# Nanobody substitutions against an antibiotic biosynthesis monooxygenase

The target was an antibiotic biosynthesis monooxygenase from Acetobacteraceae bacterium.

Target sequence: MKQLKSRESLSMSETKIFITATITVEPKMFASLEPVLRDCADLSQKEAACLRYEVGADVQKVGRFVLSEIWENEAGFKAHLATAHFKKLGETLKKLSGVLDVIQTTPFSTMP

Starting nanobody, numbered sequentially along the chain: EVQLVESGGGLVQAGGSLRLSCVASGIGSDLFFMAWYRQPPGNERDWVATIIAGFPFYADSVKGRFTVSRDNAKNTLYLQMNSLEPEDTATYYCWDQFKRIWGQGTLVTVSS

Predicted structure:
């Protein structure tokens, strides 16, 4: 077993995972998606590895949602993707012909 | 380290089909969050399809014609391309989101 010691070579699987995602559905599908997405957010926020899970509806584009997520590490994000609430969101998006775009970011820190 | 190798590209007539493969090798490869991109000659890489925990998502331009799938036993990601059009001509790349690695690409040429 190798000793891990540096932030970069050690930490790709142990680094926090920052996700910005967008979901877009036809405006007429907003009412069908919103409760599923709300339930997914509520349950995701209770996952042990979840450091942030926030969802907002675009005030100017009906049917577009933006998700801001932080997960403790890669394993935590993978566990999230295996949950029943994520699977239900995925199935719902397929039924509604929704578009999911997922971007992993490295944050521009402005913290003191 | 994980490596990705695409194959299955070639010359095909419009209306034809091709199946691309992306074989992942190395410790930690699991095909959990994978994507296909393509780069048309002289253009930027464009997103084609993503598979997240078994759920596929597609760019509008390929919906209904392309299918992304995986075979975890062979550690292989597939892109089945049907009803090919000359506009589908590009070098196709697979992408592992967690490992942030690209494959080498496989060229698809669709002739009219």
């Amino acid at each position: 077993m190798k000793q891990l010691k540096s932030r970069e070579s050690l930490s790709m699987s142990e680094t926090k995972i920052f996700i910005t995602a967008t979901i877009t559905v036809e405006p007429k599908m907003f009412a069908s998606l919103e409760p599923v997405l709300r339930d997914c957010a509520d349950l995701s926020q209770k996952e042990a590895a979840c450091l942030r899970y926030e969802v907002g509806a675009d005030v100017q584009k009906v049917g577009r949602f933006v998700l801001s997520e932080i997960w403790e590490n890669e394993a935590g994000f993978k566990a999230h993707l295996a949950t029943a609430h994520f699977k239900k969101l995925g199935e719902t998006l397929k039924k509604l012909s929704g578009v999911l775009d997922v971007i992993q970011t490295t944050p521009f820190s402005t913290m003191p | 380290e994980v490596q990705l190798v695409e194959s299955g590209g070639g010359l095909v007539q419009a209306g034809g089909s091709l199946r691309l493969s992306c074989v992942a090798s190395g410790i930690g490869s699991d095909l959990f969050f994978m994507a296909w991109y393509r780069q048309p000659p002289g253009n930027e890489r464009d997103w084609v399809a993503t598979i997240i925990a078994g759920f596929p998502f597609y760019a509008d331009s390929v919906k209904g014609r392309f299918t992304v799938s995986r075979d975890n036993a062979k550690n292989t990601l597939y892109l089945q391309m049907n009803s090919l059009e000359p506009e589908d001509t590009a070098t196709y790349y697979c992408w592992d989101q967690f490992k942030r690695i690209w494959g080498q690409g496989t060229l698809v040429t669709v002739s009219s």

Every structure and binding outcome here was computed, and none was measured.

## F98V

The predicted outcome of F98V, in the binder's CDR3 loop, was a loss of affinity. Neither the starting design nor this mutant had a reliable pose on the target, so no contact could explain the drop. Phe98 stayed.

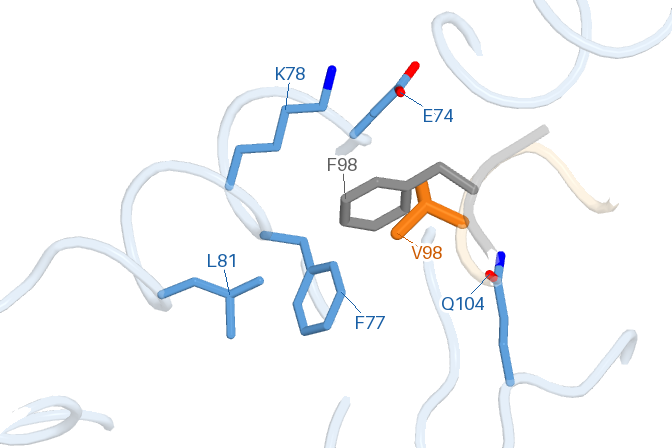
F98V near target Glu74, Phe77, Lys78, Leu81 and Gln104, with the old side chain in gray, the new one in orange and target residues in blue. In every panel, a dashed line is a polar contact in that particular model; some don't hold up in repeat predictions, and the text doesn't count them.

## D30L

D30L, in CDR1, was classed as affinity-lowering in the prediction. It traded a negative charge for a hydrophobic side chain, but the binder's placement remained too uncertain to say why that hurt. Asp30 was kept.

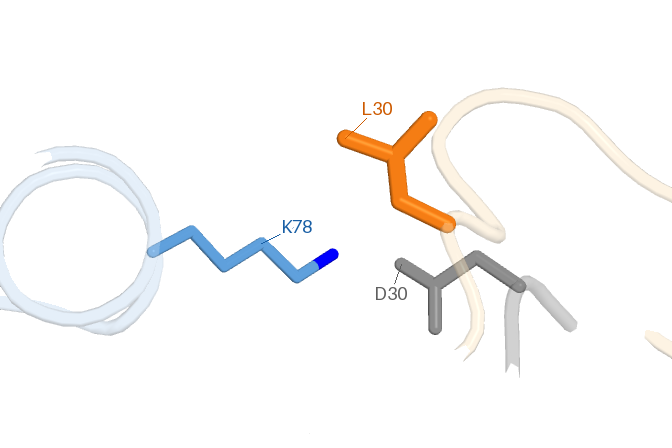
D30L beside target Lys78.

## R100Q

R100Q seemed to leave predicted affinity about where it was. Removing this positive charge from CDR3 did not settle the pose, and the starting sequence remained the working design.

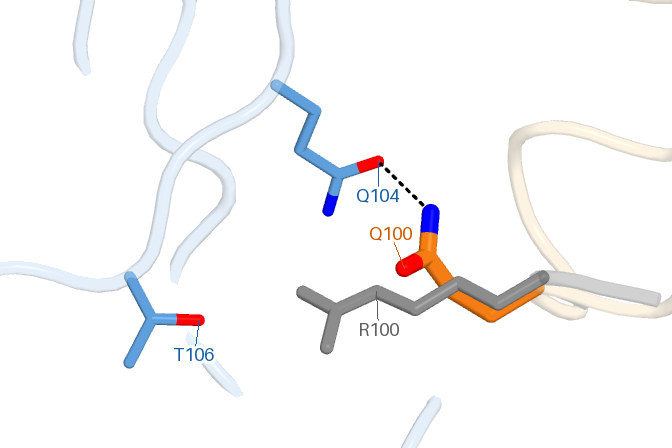
R100Q with target Gln104 and Thr106.

## F98Q

Relative to the working design, F98Q made a poorer predicted binder. A polar amide had now failed to replace the ring, as a small hydrophobe had, again without a trustworthy interface to interpret.

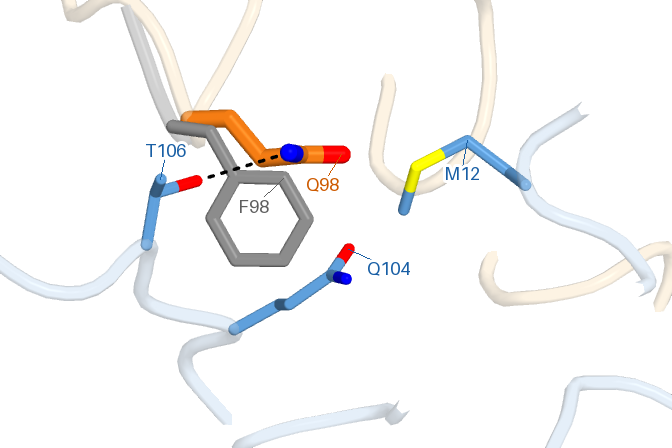
F98Q near target Met12, Gln104 and Thr106, with the old binder laid onto the new pose.

## F33I

With F33I in CDR1, the target was expected to be held far more tightly. A credible pose emerged, in which the binder's Ile33 packed against the target's helical Phe77 and Leu81 and against Val102 on a strand. A compact, branched side chain probably fitted this hydrophobic patch better than a broad ring. This mutant became the working design.

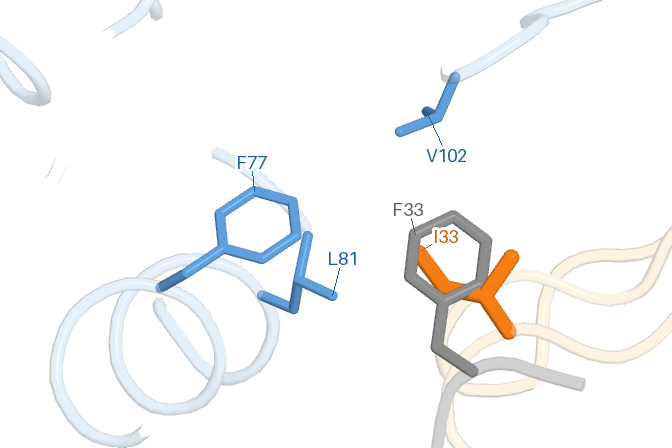
F33I among target Phe77, Leu81 and Val102.

## Q97M

The binder carrying Q97M outperformed the working design in predicted binding. In CDR3, Gln97 had hydrogen-bonded to the backbone of target Val102, whereas Met97 lay against target Phe77 and Gln104. Nonpolar packing beside that aromatic ring was apparently worth more than the hydrogen bond, and Met97 was carried forward.

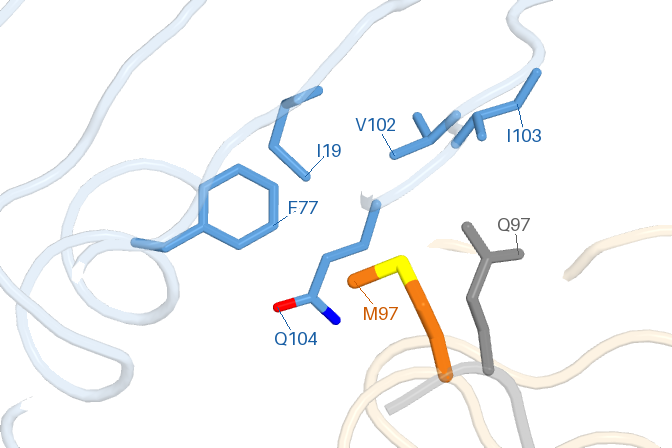
Q97M with target Ile19, Phe77, Val102, Ile103 and Gln104.

## I33W

For I33W, the prediction was a large loss of affinity. The binder's Ile33 had been resting on target Phe77 and Leu81, while Trp33 touched Ile19, Phe77 and Val102.

Elsewhere, the binder's Lys99 gained a salt bridge to target Glu74, and its Arg100 a hydrogen bond to Thr106. In CDR2, however, Ile52 lost target Val102 and Phe57 lost Val99. The bulky indole may have shifted the binder, at a cost the new polar contacts could not repay. Ile33 stayed.

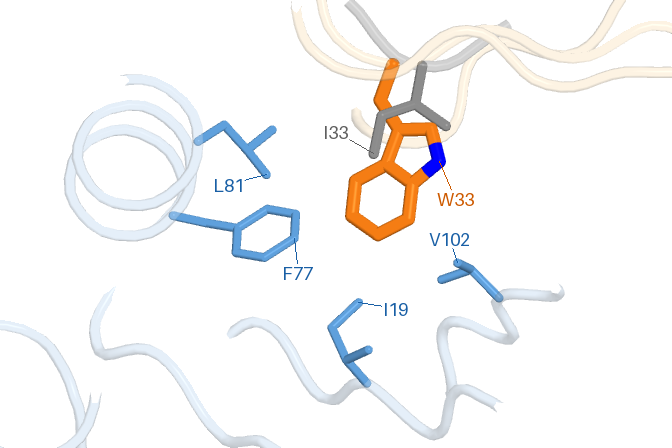
I33W among target Ile19, Phe77, Leu81 and Val102.

## F98Y

The models marked F98Y as strongly affinity-lowering. The binder's Phe98 had nestled against Glu74, Phe77 and Lys78 on a target helix, and with Tyr98 the pose became unreliable. There may have been no room or bonding partner for the added hydroxyl. Together with the Val and Gln mutants, this suggested a preference for a plain aromatic ring, which was retained.

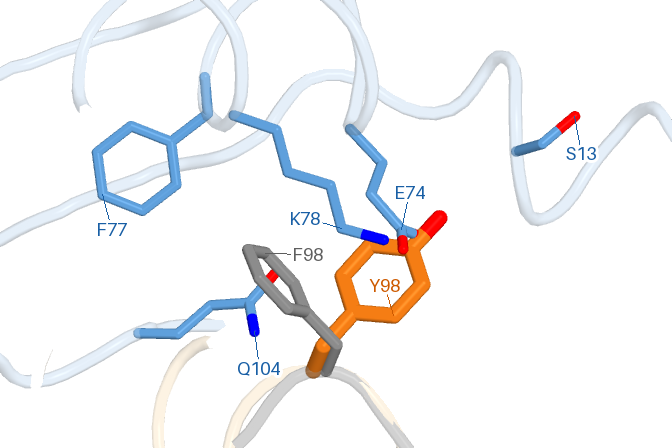
F98Y near target Ser13, Glu74, Phe77, Lys78 and Gln104, with the mutant laid onto the earlier design's pose.

## D30Y

D30Y appeared to leave computed affinity much lower. The binder's Asp30 had formed a salt bridge with target Lys78, which a neutral tyrosine could not reproduce, and the mutant had no dependable pose. The working design kept Asp30.

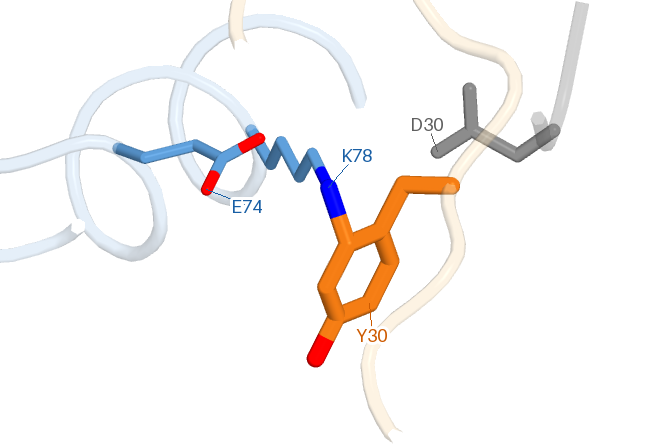
D30Y near target Glu74 and Lys78.

## D30P

Compared with the working design, D30P gave a far poorer predicted binder, and was dropped. The salt bridge to target Lys78 was again removed and the pose again uncertain. Proline may also have constrained CDR1, but the missing charge, common to Leu, Tyr and Pro, was the simplest explanation.

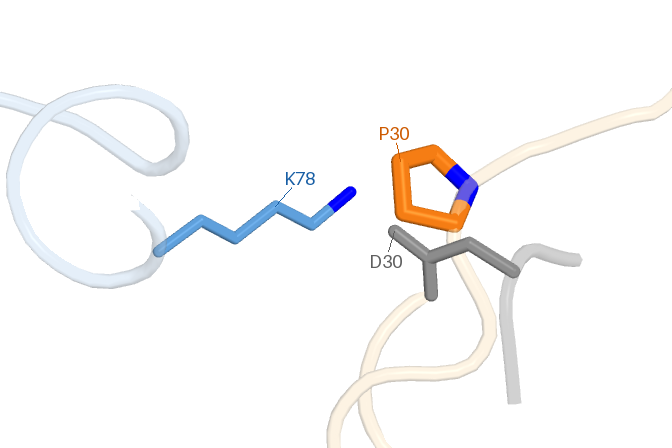
D30P beside target Lys78, with the mutant laid onto the earlier design's pose.

## I33F

Were I33F adopted, restoring the original residue, the modelled grip on the target would weaken. Phe33 touched target Phe77 and Val102 but, like tryptophan, gave up isoleucine's contact with Leu81. The binder's Met97 also lost target Gln104, although its Lys99 paired with Glu74. Ile33 was kept, since rings seemed to sit poorly here.

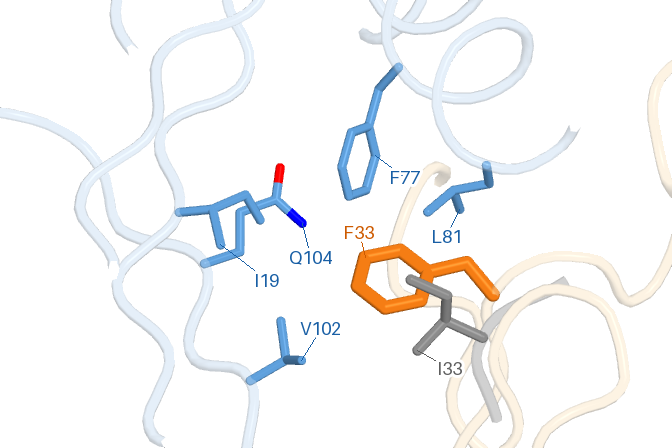
I33F with target Ile19, Phe77, Leu81, Val102 and Gln104.

## F57Y

The mutant bearing F57Y roughly matched the working design in predicted binding. In CDR2, Phe57 had covered target Leu93, Val99 and Leu100, and Tyr57 kept the latter two. The binder's Ile52 lost target Leu81 and its Phe55 lost Phe86, while the salt bridge from binder Lys99 to Glu74 reappeared. The hydroxyl seemed tolerated but offered no net benefit, so Phe57 remained.

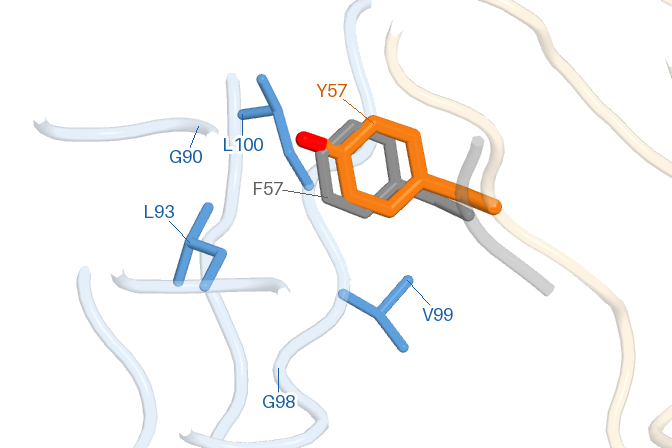
F57Y with target Gly90, Leu93, Gly98, Val99 and Leu100.

## F32E

The computed result of F32E, in CDR1, was a gain of affinity. Phe32 had leaned on target Lys78 and Leu81, whereas Glu32 only grazed Leu81, and the binder's Ile52 lost its own contact with that leucine. These losses did not explain the gain. A negative charge near Lys78 might have helped, though no new salt bridge was seen. Glu32 joined the working design.

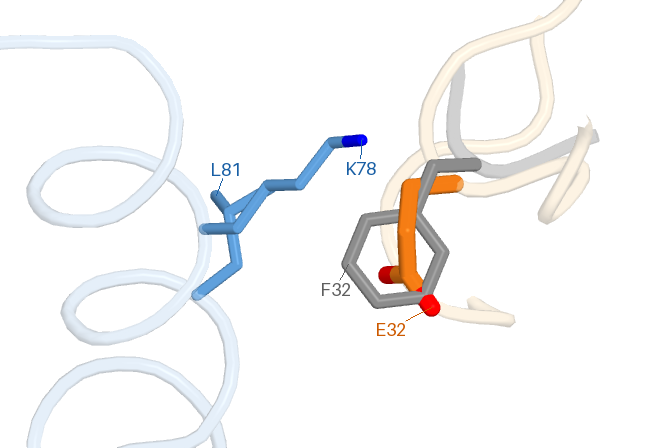
F32E beside target Lys78 and Leu81.

## I52V

I52V was rated as roughly affinity-preserving in the prediction. The binder's Ile52 had touched target Phe86, Leu100 and Val102, and the shorter valine reached just the first two. Keeping a branched hydrophobe apparently sufficed, but with nothing gained, Ile52 stayed.

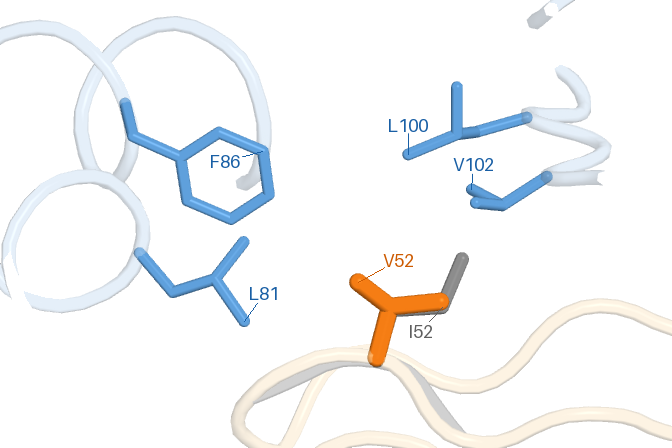
I52V among target Leu81, Phe86, Leu100 and Val102.

## I33L

It seemed that I33L left predicted affinity lower. Where the binder's Ile33 had packed against target Phe77 and Leu81, Leu33 merely brushed Phe77. The two side chains are isomers, so shape evidently mattered as well as size. Isoleucine branches closer to the backbone, which may have let it keep the Leu81 contact that Leu, Phe and Trp all lacked. It was retained.

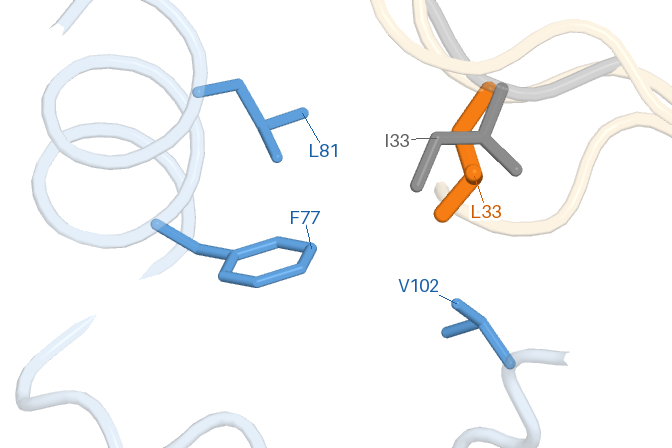
I33L with target Phe77, Leu81 and Val102.

## I52F

Against the working design, I52F produced a much poorer predicted binder. Phe52 kept isoleucine's contacts with target Phe86, Leu100 and Val102 and added Leu81, while the binder's Ala53 newly touched Leu81 and Phe86. The extra contacts did not account for the loss, though a site content with Ile or Val may have been crowded by a ring. The substitution was discarded.

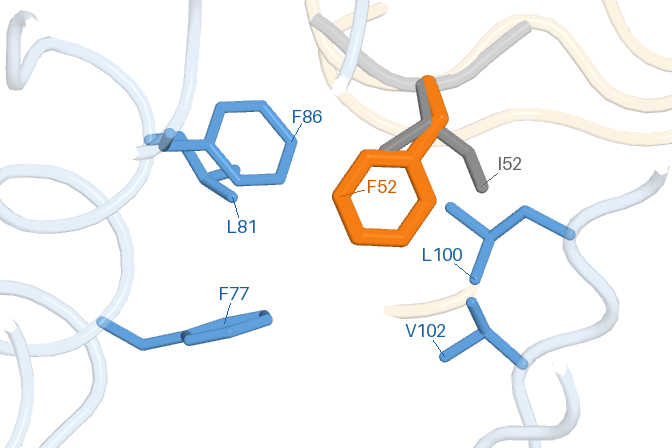
I52F among target Phe77, Leu81, Phe86, Leu100 and Val102.

## M97F

With M97F adopted, the binder was predicted to hold the target more tightly. Phe97 preserved methionine's contacts with target Phe77 and Gln104, extended to Ile19 and Val102 on the strands, and added a backbone hydrogen bond to Gln104. The ring probably filled the space between helix and strands more completely, and it was kept.

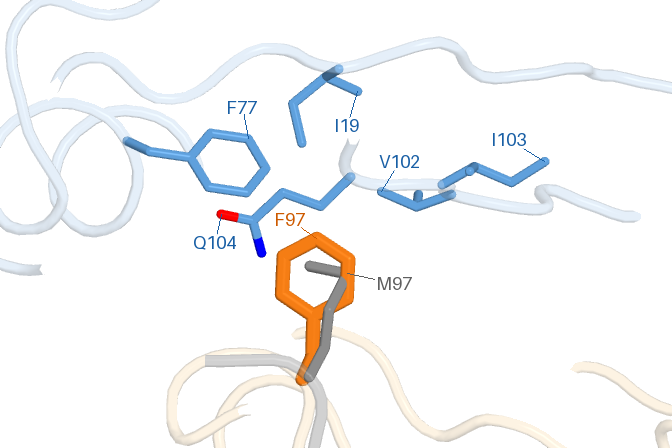
M97F with target Ile19, Phe77, Val102, Ile103 and Gln104.

## The resulting design

The best design overall carried F32E+F33I+Q97F relative to the start. Its predicted binding was far better, and its interface was modelled with confidence.

Final sequence: EVQLVESGGGLVQAGGSLRLSCVASGIGSDLEIMAWYRQPPGNERDWVATIIAGFPFYADSVKGRFTVSRDNAKNTLYLQMNSLEPEDTATYYCWDFFKRIWGQGTLVTVSS

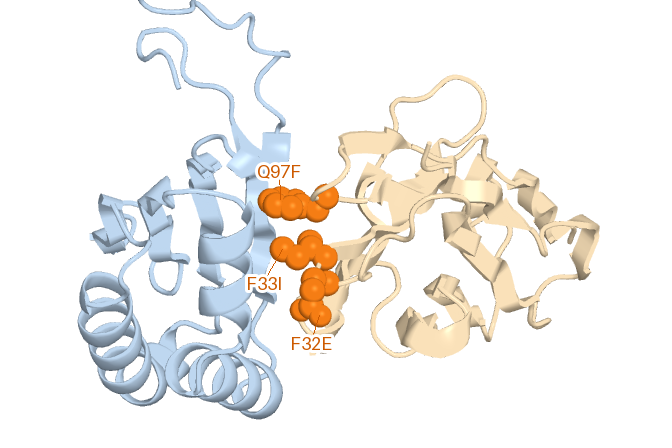
The whole final complex, with the target in pale blue, the binder in pale orange and side chains that differ from the start as orange spheres.

## What this target wants from a binder

The predictions favored hydrophobic side chains of well-matched shape across the target's helices and strands. Around target Phe77, that meant Ile at binder position 33, a large nonpolar Phe at 97 and an unadorned Phe at 98. Beside them, Asp30 supplied a negative partner for target Lys78, and Glu was preferred to Phe at 32 for reasons that remained unclear.

In CDR2, the models favored Ile or Val at 52 against target Phe86 and Leu100, and accepted Phe or Tyr at 57 over Val99 and Leu100. The binder's Phe55 covered target Phe86, Lys87, Gly90 and Glu91, and its framework Trp47 touched Val99, but neither was varied. Binder Arg100 contacted target Met12 and hydrogen-bonded to Gln104, although its importance was tested only before the pose had settled.

The predictions argued against rings at binder positions 33 and 52, Leu at 33, Val, Gln or Tyr at 98, and removing the charge at 30. They rewarded fit over added contact: a ring helped at 97, yet at 52 it touched more of the target and fared far worse.